The target is a PadR-like family transcriptional regulator from Pseudonocardiaceae.

Target sequence: MGAPKQPLTPLAMAILELLHERPMHPYEMTQIMRYRRVDYRVKLRPGSLYHTVERLDGQGLIEVVDTQRQGRRPERTVYGMTEHGRDVFTAQVHQMVATPADEYPEFPVALSALGELTPEEAVEQLKMRVMNLRARLAADQVVIEQVTADNLPPMYWIDYAYSHHQRKSELDFTQQLIEDLESGRMPWPDESGHHLAIVKDEKNDKTG

Starting minibinder sequence: MTEEERKKRADEVMEETEKILDRVMSSSSSSSSSSSSERRRYVLSDLRILHERAKNAKTQREFERLVFVMFRIAYFGP

A model of the two together, with the target as the first chain:
């Protein structure tokens, strides 16, 4: 059995990670993903979990390990990760760690079209984004303070630390962008918005 | 660790993670109490399942994986 023809999706990885802990049936997986807040990292669409389980089973990455029957109640199939599934999961982790994926977040798309707004509209919306980012960072800080005070080893929460770092970086970038727009350092691209030619002082490039 | 040492450590982890869960949830005490009680119950049930698995872990690697998860859900599950 060679490598899968397509990379494992984030949902597939999340399912395999759960099954790495213990065998489960799909109903359990859905509940655990909700209550452990896995849906913060992995988009969980209606029905996609059951389809992904079927696909992983068909690929031999998981298998039925027990059918828990209780009289005439609907059958609940318990899945476990196969040895092949463990190998593929580990290989995918190696790849995900080593090779940055092409991710397509929304904000860069919004930024590429920022000029469709007036400068005043753009700043107003960016300030709203700052407020939303600050609210999320404040909520995260409550847990960060507790893990720090308890000296929880960093590997227990390194993924959370990364997400927090990324959100802080976005806040810093957004705040700087607002400053640049409000100060005039970043001219708006309208019919008079070619101030780069004014700021471009060619005489400064005289290197004797 | 021996199997007996892992069982003793699993019991300590369960007690510790239950205390962490209660502390984390009380620090967000401004939220709805009925919704918070339901969430606590689900996380605690998850911890109890993991506790039993950790007590019966056959390898040190399996034990460490289960303990790792127990701490994560105690802090970040609420």
């Amino acid at each position: 059995m060679g490598a899968p023809k397509q990379p494992l999706t984030p949902l597939a990885m999340a399912i395999l990670e759960l099954l790495h802990e213990r065998p489960m049936h799909p109903y359990e997986m859905t509940q655990i993903m909700r209550y452990r807040r896995v849906d913060y990292r992995v988009k969980l669409r209606p029905g996609s979990l059951y389809h992904t389980v079927e696909r992983l089973d068909g690929q031999g990455l998981i298998e039925v390990v027990d059918t828990q029957r209780q009289g005439r109640r609907p059958e609940r199939t318990v899945y476990g990760m196969t040895e092949h599934g463990r190998d593929v999961f580990t290989a995918q982790v190696h790849q995900m760690v080593a090779t940055p994926a092409d991710e397509y977040p929304e904000f860069p798309v919004a930024l590429s079209a920022l000029g469709e707004l007036t400068p005043e509209e753009a700043v107003e919306q960016l300030k709203m984004r700052v407020m939303n980012l600050r609210a999320r960072l404040a909520a995260d800080q409550v847990v960060i303070e507790q893990v720090t005070a308890d000296n929880l080893p960093p590997m227990y929460w390194i993924d959370y630390a990364y997400s927090h770092h990324q959100r802080k970086s976005e806040l810093d970038f957004t705040q700087q962008l607002i400053e640049d727009l409000e100060s005039g350092r970043m001219p708006w691209p309208d019919e008079s918005g070619h101030h780069l030619a004014i700021v471009k002082d060619e005489k400064n490039d005289k290197t004797g | 660790m021996t199997e007996e040492e892992r069982k003793k450590r699993a019991d300590e982890v369960m007690e510790e993670t239950e205390k962490i869960l209660d502390r984390v949830m009380s620090s967000s005490s401004s939220s709805s109490s009925s919704s918070s009680s339901e969430r606590r119950r689900y996380v605690l049930s998850d911890l109890r399942i993991l506790h039993e698995r950790a007590k019966n872990a056959k390898t040190q690697r399996e034990f460490e994986r289960l303990v790792f998860v127990m701490f994560r859900i105690a802090y970040f599950g609420p």

All structures and outcomes here are computed predictions, and none comes from a binding experiment.

## Variant 1

The binder's Leu50, in helix 2, grazes the target's Glu21 and Arg36. What does Leu50 to Gly do?

Prediction: The mutation is computed to be unfavorable and is dropped. The binder shifts, and Gly50 makes a backbone hydrogen bond to target Tyr35. Binder Asp46 trades its salt bridge with target Arg36 for one with Arg37, while binder Ile49 moves from target Arg22 to Tyr35. Leucine's bulk and helical preference may keep helix 2 seated.

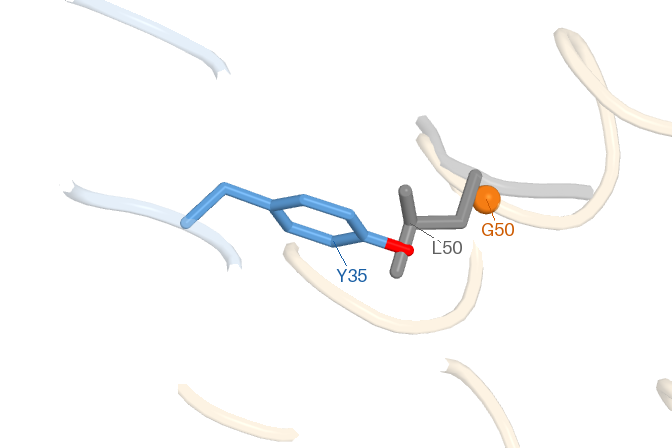
Leu50 to Gly near target Tyr35, with the old binder overlaid on the new pose, the old side chain gray, the new residue orange and the target blue. Only one of the repeated predictions is pictured each time, with dashes for its possible hydrogen bonds; some don't hold up in repeat predictions, and the text doesn't count them.

## Variant 2

In helix 3, binder Phe76 nestles among target Val143, Val147, Trp157 and Tyr160. How does Phe76 to Gly fare?

Prediction: It is computed to be unfavorable, so phenylalanine stays. The variant cannot be placed reliably on the target, but removing the side chain probably leaves this hydrophobic patch uncovered.

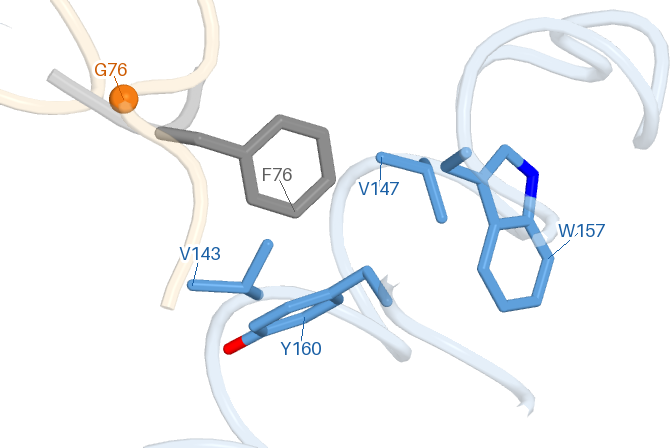
Phe76 to Gly, with target Val143, Val147, Trp157 and Tyr160.

## Variant 3

What about Phe76 to Leu, facing the same valines and aromatic rings of the target?

Prediction: The computed effect is neutral, and the starting design remains the best design so far. Leucine touches target Trp157 and Tyr160 but misses the valines, suggesting that nonpolar contact with the rings is enough.

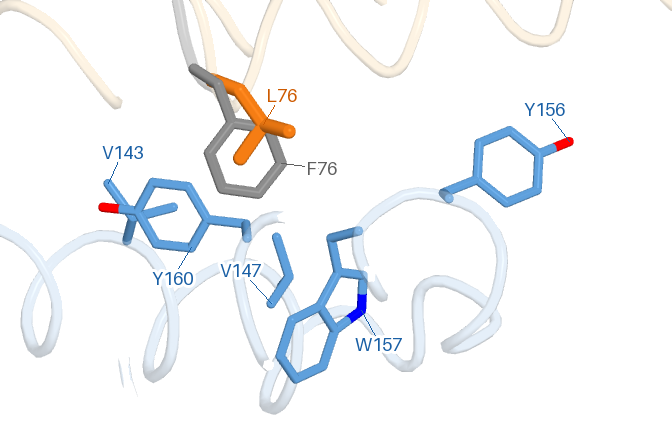
Phe76 to Leu, with target Val143, Val147, Trp157 and Tyr160.

## Variant 4

Binder Arg72, in helix 3, forms a salt bridge with target Asp159 and a hydrogen bond to the backbone of Tyr156, close to the target's positive Arg41. What follows from Arg72 to His?

Prediction: This is computed to be strongly unfavorable, and arginine is retained. No dependable binding arrangement emerges. Histidine, shorter and mostly uncharged, probably cannot replace arginine's polar bonds.

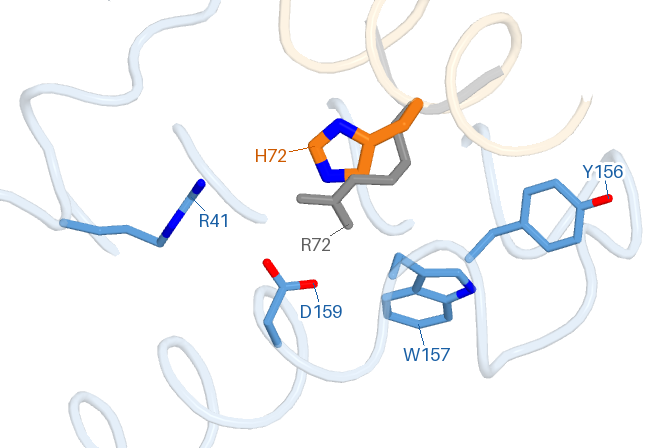
Arg72 to His, overlaid on the earlier pose, with target Arg41, Tyr156 and Asp159.

## Variant 5

At the end of helix 3, binder Gly77 lightly brushes target Tyr35, Arg36 and Arg37. What does Gly77 to Ser do?

Prediction: Computed to be favorable, this variant becomes the best design so far. Ser77 makes a backbone hydrogen bond to target Arg37, and binder Arg39 now rests against that residue too. Serine is less flexible than glycine and may steady the end of the helix.

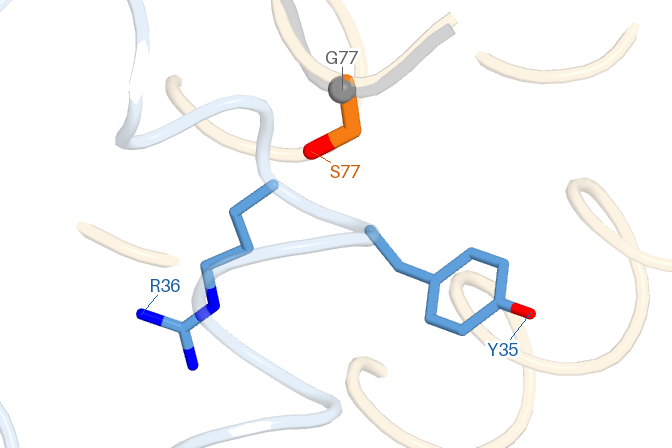
Gly77 to Ser, with target Tyr35 and Arg36.

## Variant 6

Binder Asp46, in helix 2, forms a salt bridge with target Arg36. How does Asp46 to Glu compare?

Prediction: The mutation is computed to be unfavorable and is set aside. Glutamate keeps the bridge and reaches target Ile32, but binder Leu50 loses touch with target Glu21. The longer side chain may disturb the fit of helix 2.

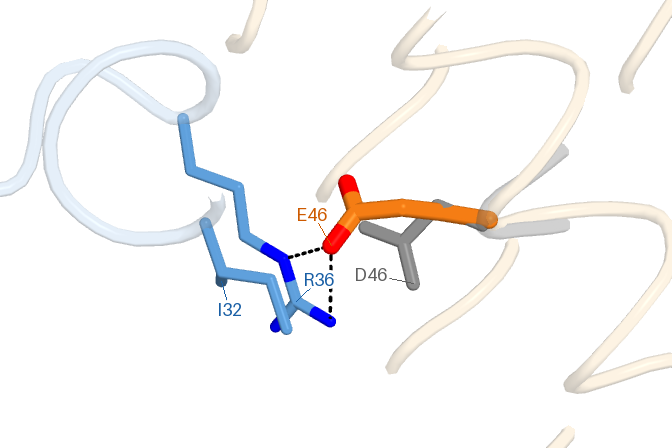
Asp46 to Glu, with target Ile32 and Arg36.

## Variant 7

Binder Phe68, in helix 3, lies against target Met155 and Tyr156. What happens with Phe68 to Lys?

Prediction: The change is computed to be favorable and joins Ser77 in the best design so far. Lysine keeps the contact with target Tyr156 but not Met155, and binder Tyr75 gains one with target Val143. Lysine's carbon chain may cover the tyrosine while its charged tip stays in water.

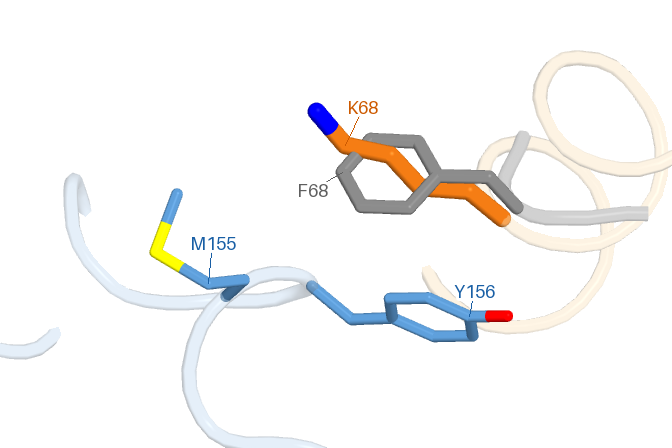
Phe68 to Lys, with target Met155 and Tyr156.

## Variant 8

From helix 1, binder Val24 only just reaches target Val143 and Gln146. Does Val24 to Leu matter?

Prediction: It is computed to be neutral and is not adopted. Leucine settles against target Gln146, but binder Ser27 loses its hydrogen bond there and binder Tyr75 parts from target Val143. The gain and losses may cancel.

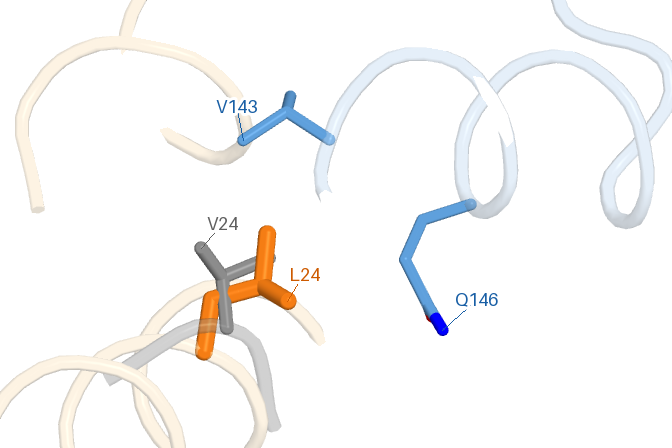
Val24 to Leu, with target Val143 and Gln146.

## Variant 9

Binder Tyr75, in helix 3, spans target Val143, Gln146, Val147, Asp150 and Leu152, and hydrogen bonds to Asp150. What does Tyr75 to Val do?

Prediction: The computed effect is unfavorable, so tyrosine stays. Valine reaches only target Val147. Binder Ile20 now meets target Asp150, but binder Arg23 and Ser27 lose their hydrogen bonds to target Gln146. Valine seems too small for this surface, and it lacks a hydroxyl.

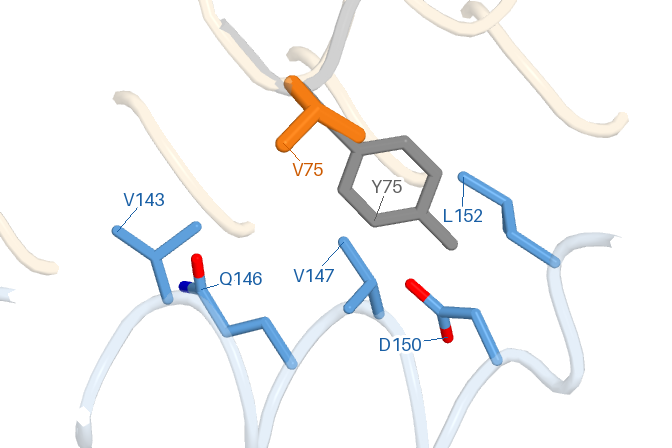
Tyr75 to Val, with target Val143, Gln146, Val147, Asp150 and Leu152.

## Variant 10

Binder Ser77 ends helix 3 with a backbone hydrogen bond to target Arg37. How does Ser77 to Arg fare?

Prediction: Arginine is computed to be unfavorable, and serine is kept. The hydrogen bond gives way to a faint contact, binder Arg39 no longer leans on target Arg37, and hydrogen bonds to target Gln146 disappear. Repulsion from the target's Arg36 and Arg37 is a plausible cause.

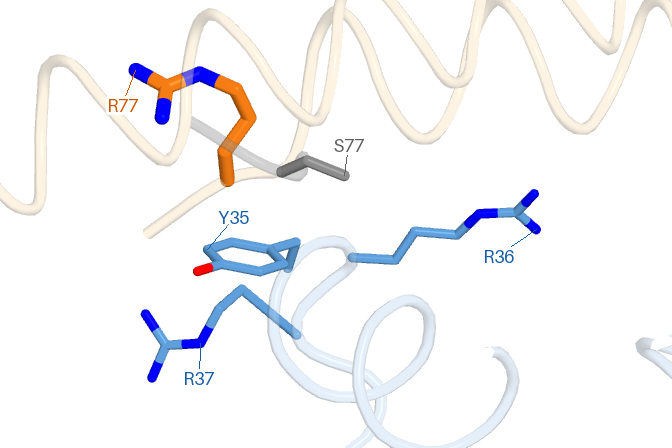
Ser77 to Arg, with target Tyr35, Arg36 and Arg37.

## Variant 11

Binder Phe76 still sits among target Val143, Val147, Trp157 and Tyr160. What comes of Phe76 to Tyr?

Prediction: This mutation is computed to be unfavorable and is discarded. Tyrosine keeps target Val143 and Tyr160 but loses Val147 and Trp157. Its hydroxyl may suit the nonpolar patch poorly, drawing the ring away from the tryptophan that leucine still reaches.

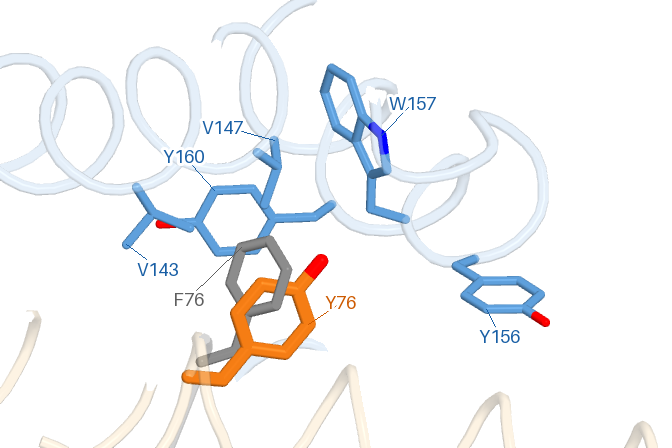
Phe76 to Tyr, with target Val143, Val147, Trp157 and Tyr160.

## Variant 12

Thr59 lies in a binder loop, without lasting target contact. What does Thr59 to Ser do?

Prediction: It is computed to be neutral, so threonine remains. Serine also stays clear of the target, and the lost methyl group probably matters little.

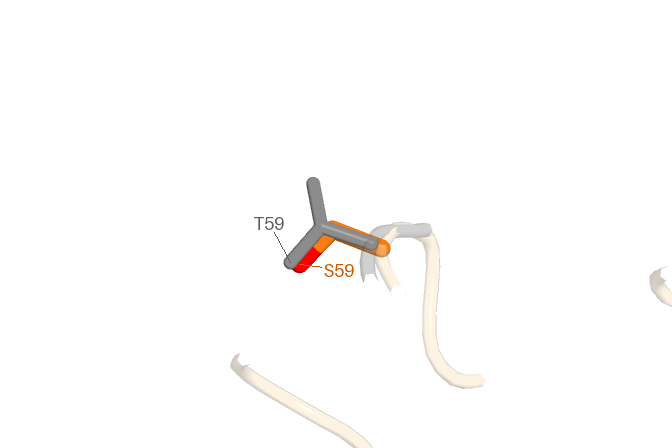
Thr59 to Ser, with no target residue near enough to draw.

## Variant 13

Binder Glu38, in helix 2, hydrogen bonds to target Tyr35. How does Glu38 to Asp compare?

Prediction: The computed result is essentially unchanged, and glutamate stays. The shorter aspartate makes no persistent contact, which suggests that this hydrogen bond contributes little.

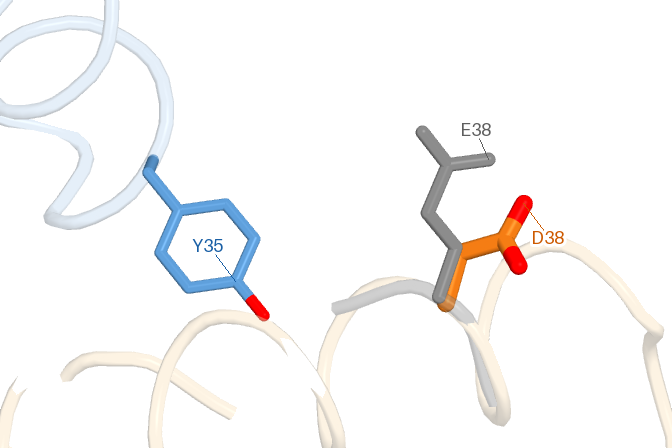
Glu38 to Asp, with target Tyr35.

## Variant 14

Binder Ser37, also in helix 2, has no regular partner on the target. What about Ser37 to Asp?

Prediction: The mutation is computed to be neutral and is not carried forward. Aspartate finds no partner either, so its charge is probably too distant to matter.

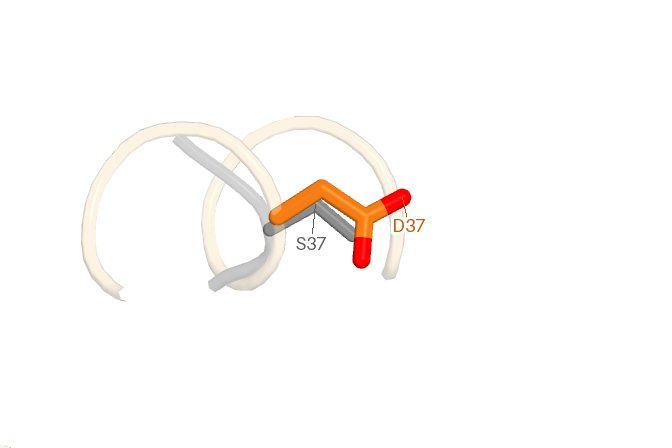
Ser37 to Asp, with no target residue near enough to draw.

## Variant 15

In helix 3, binder Arg65 rests against target His20, near the target's like-charged Arg86. What happens with Arg65 to Gln?

Prediction: Glutamine is computed to be unfavorable, leaving arginine in place. The new side chain makes no stable target contact. Losing His20 seems to cost more than easing the repulsion gains.

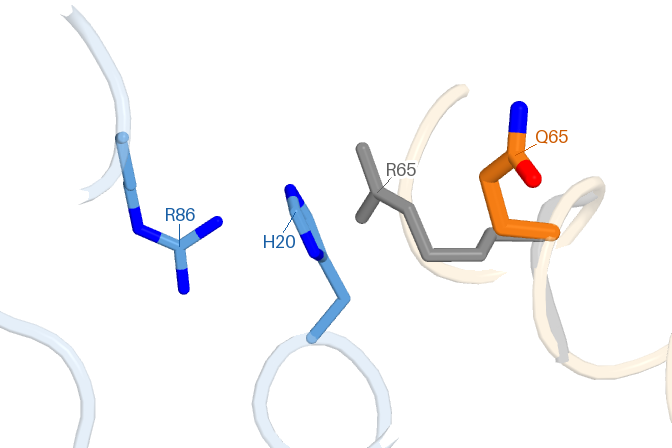
Arg65 to Gln, with target His20 and Arg86.

## Variant 16

Binder Arg53, in helix 2, lies against target Arg22. What does Arg53 to Met do?

Prediction: It is computed to be unfavorable and is dropped. Methionine still touches target Arg22, but binder Leu50 and Arg39 lose their packing with target Glu21 and Arg37, respectively. Helix 2 may sit slightly differently, though the local contacts do not explain the result.

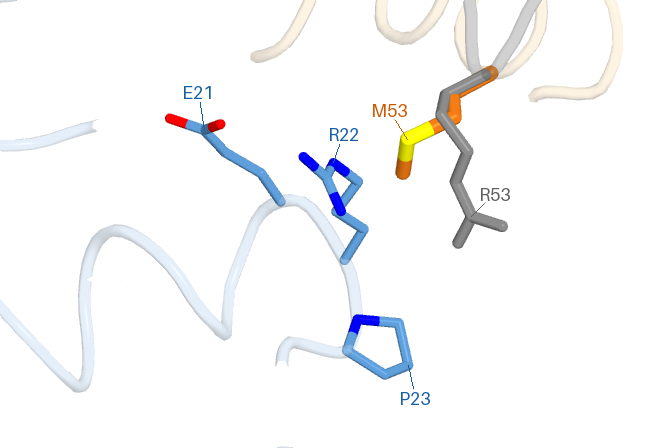
Arg53 to Met, with target Glu21, Arg22 and Pro23.

## Variant 17

Binder Asp46 still pairs with target Arg36. How does Asp46 to Glu fare now that the binder carries Lys68?

Prediction: Again the computed effect is unfavorable, and aspartate stays. The salt bridge survives, but binder Arg39 no longer rests on target Arg37. With the charge unchanged, the extra length is the likely problem.

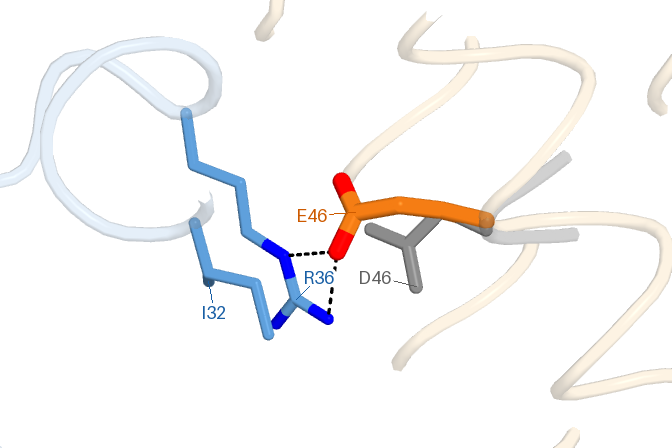
Asp46 to Glu, with target Ile32 and Arg36.

## Variant 18

Binder Phe71, in helix 3, contacts target Leu152 and Tyr156. What follows from Phe71 to Met?

Prediction: The swap is computed to be neutral and is not kept. Methionine touches the same residues, although binder Arg39 and Tyr75 lose some packing. A flexible nonpolar chain can apparently stand in for the ring.

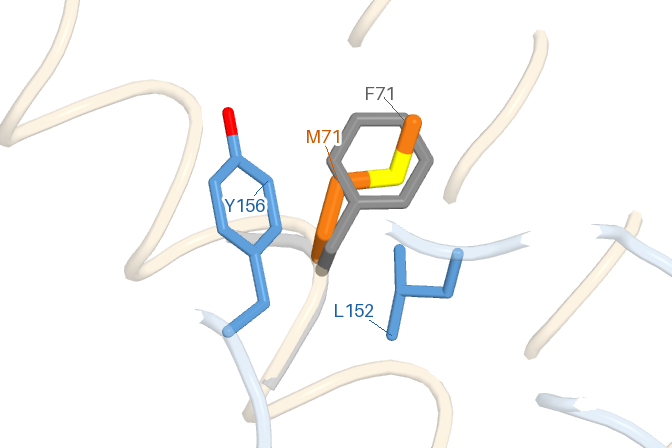
Phe71 to Met, with target Leu152 and Tyr156.

## The resulting design

The best design overall carries Gly77 to Ser and Phe68 to Lys. It is computed to be far more favorable than the start, with a confidently predicted interface.

Final sequence: MTEEERKKRADEVMEETEKILDRVMSSSSSSSSSSSSERRRYVLSDLRILHERAKNAKTQREFERLVKVMFRIAYFSP

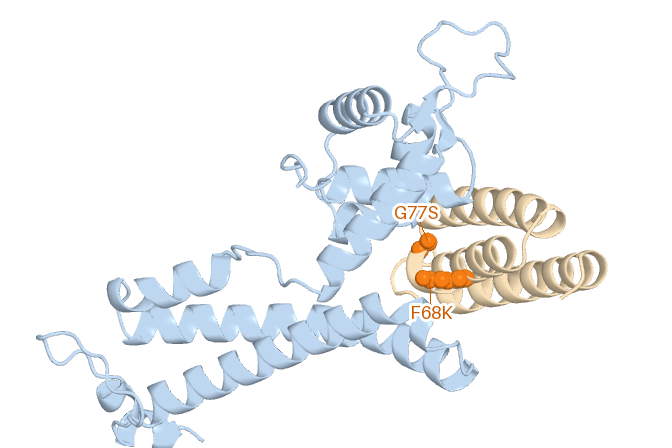
The final complex, with the target pale blue, the binder pale orange and the side chains of binder Lys68 and Ser77 as orange spheres.

## What does this target want from a binder?

The predictions favor an interface built around binder helix 3. Arginine at 72 pairs with target Asp159, and tyrosine at 75 covers the surface around target Val147 while bonding to Asp150. Phenylalanine or leucine at 76 meets target Trp157 and Tyr160, and phenylalanine or methionine at 71 meets target Leu152 and Tyr156. Around this core, they favor arginine at 65, lysine over phenylalanine at 68, and serine at 77.

In binder helix 2, they favor aspartate at 46 opposite target Arg36, with leucine at 50 and arginine at 53 against target Glu21 and Arg22. Binder positions 24, 37, 38 and 59 tolerate the mutations tried.

The predictions argue against glycine at binder positions 50, 76 and 77, and against the shorter side chains tried at 53, 65, 75 and especially 72. They also disfavor a longer acid at 46, an added hydroxyl at 76, and arginine at 77 beside the target's own arginines.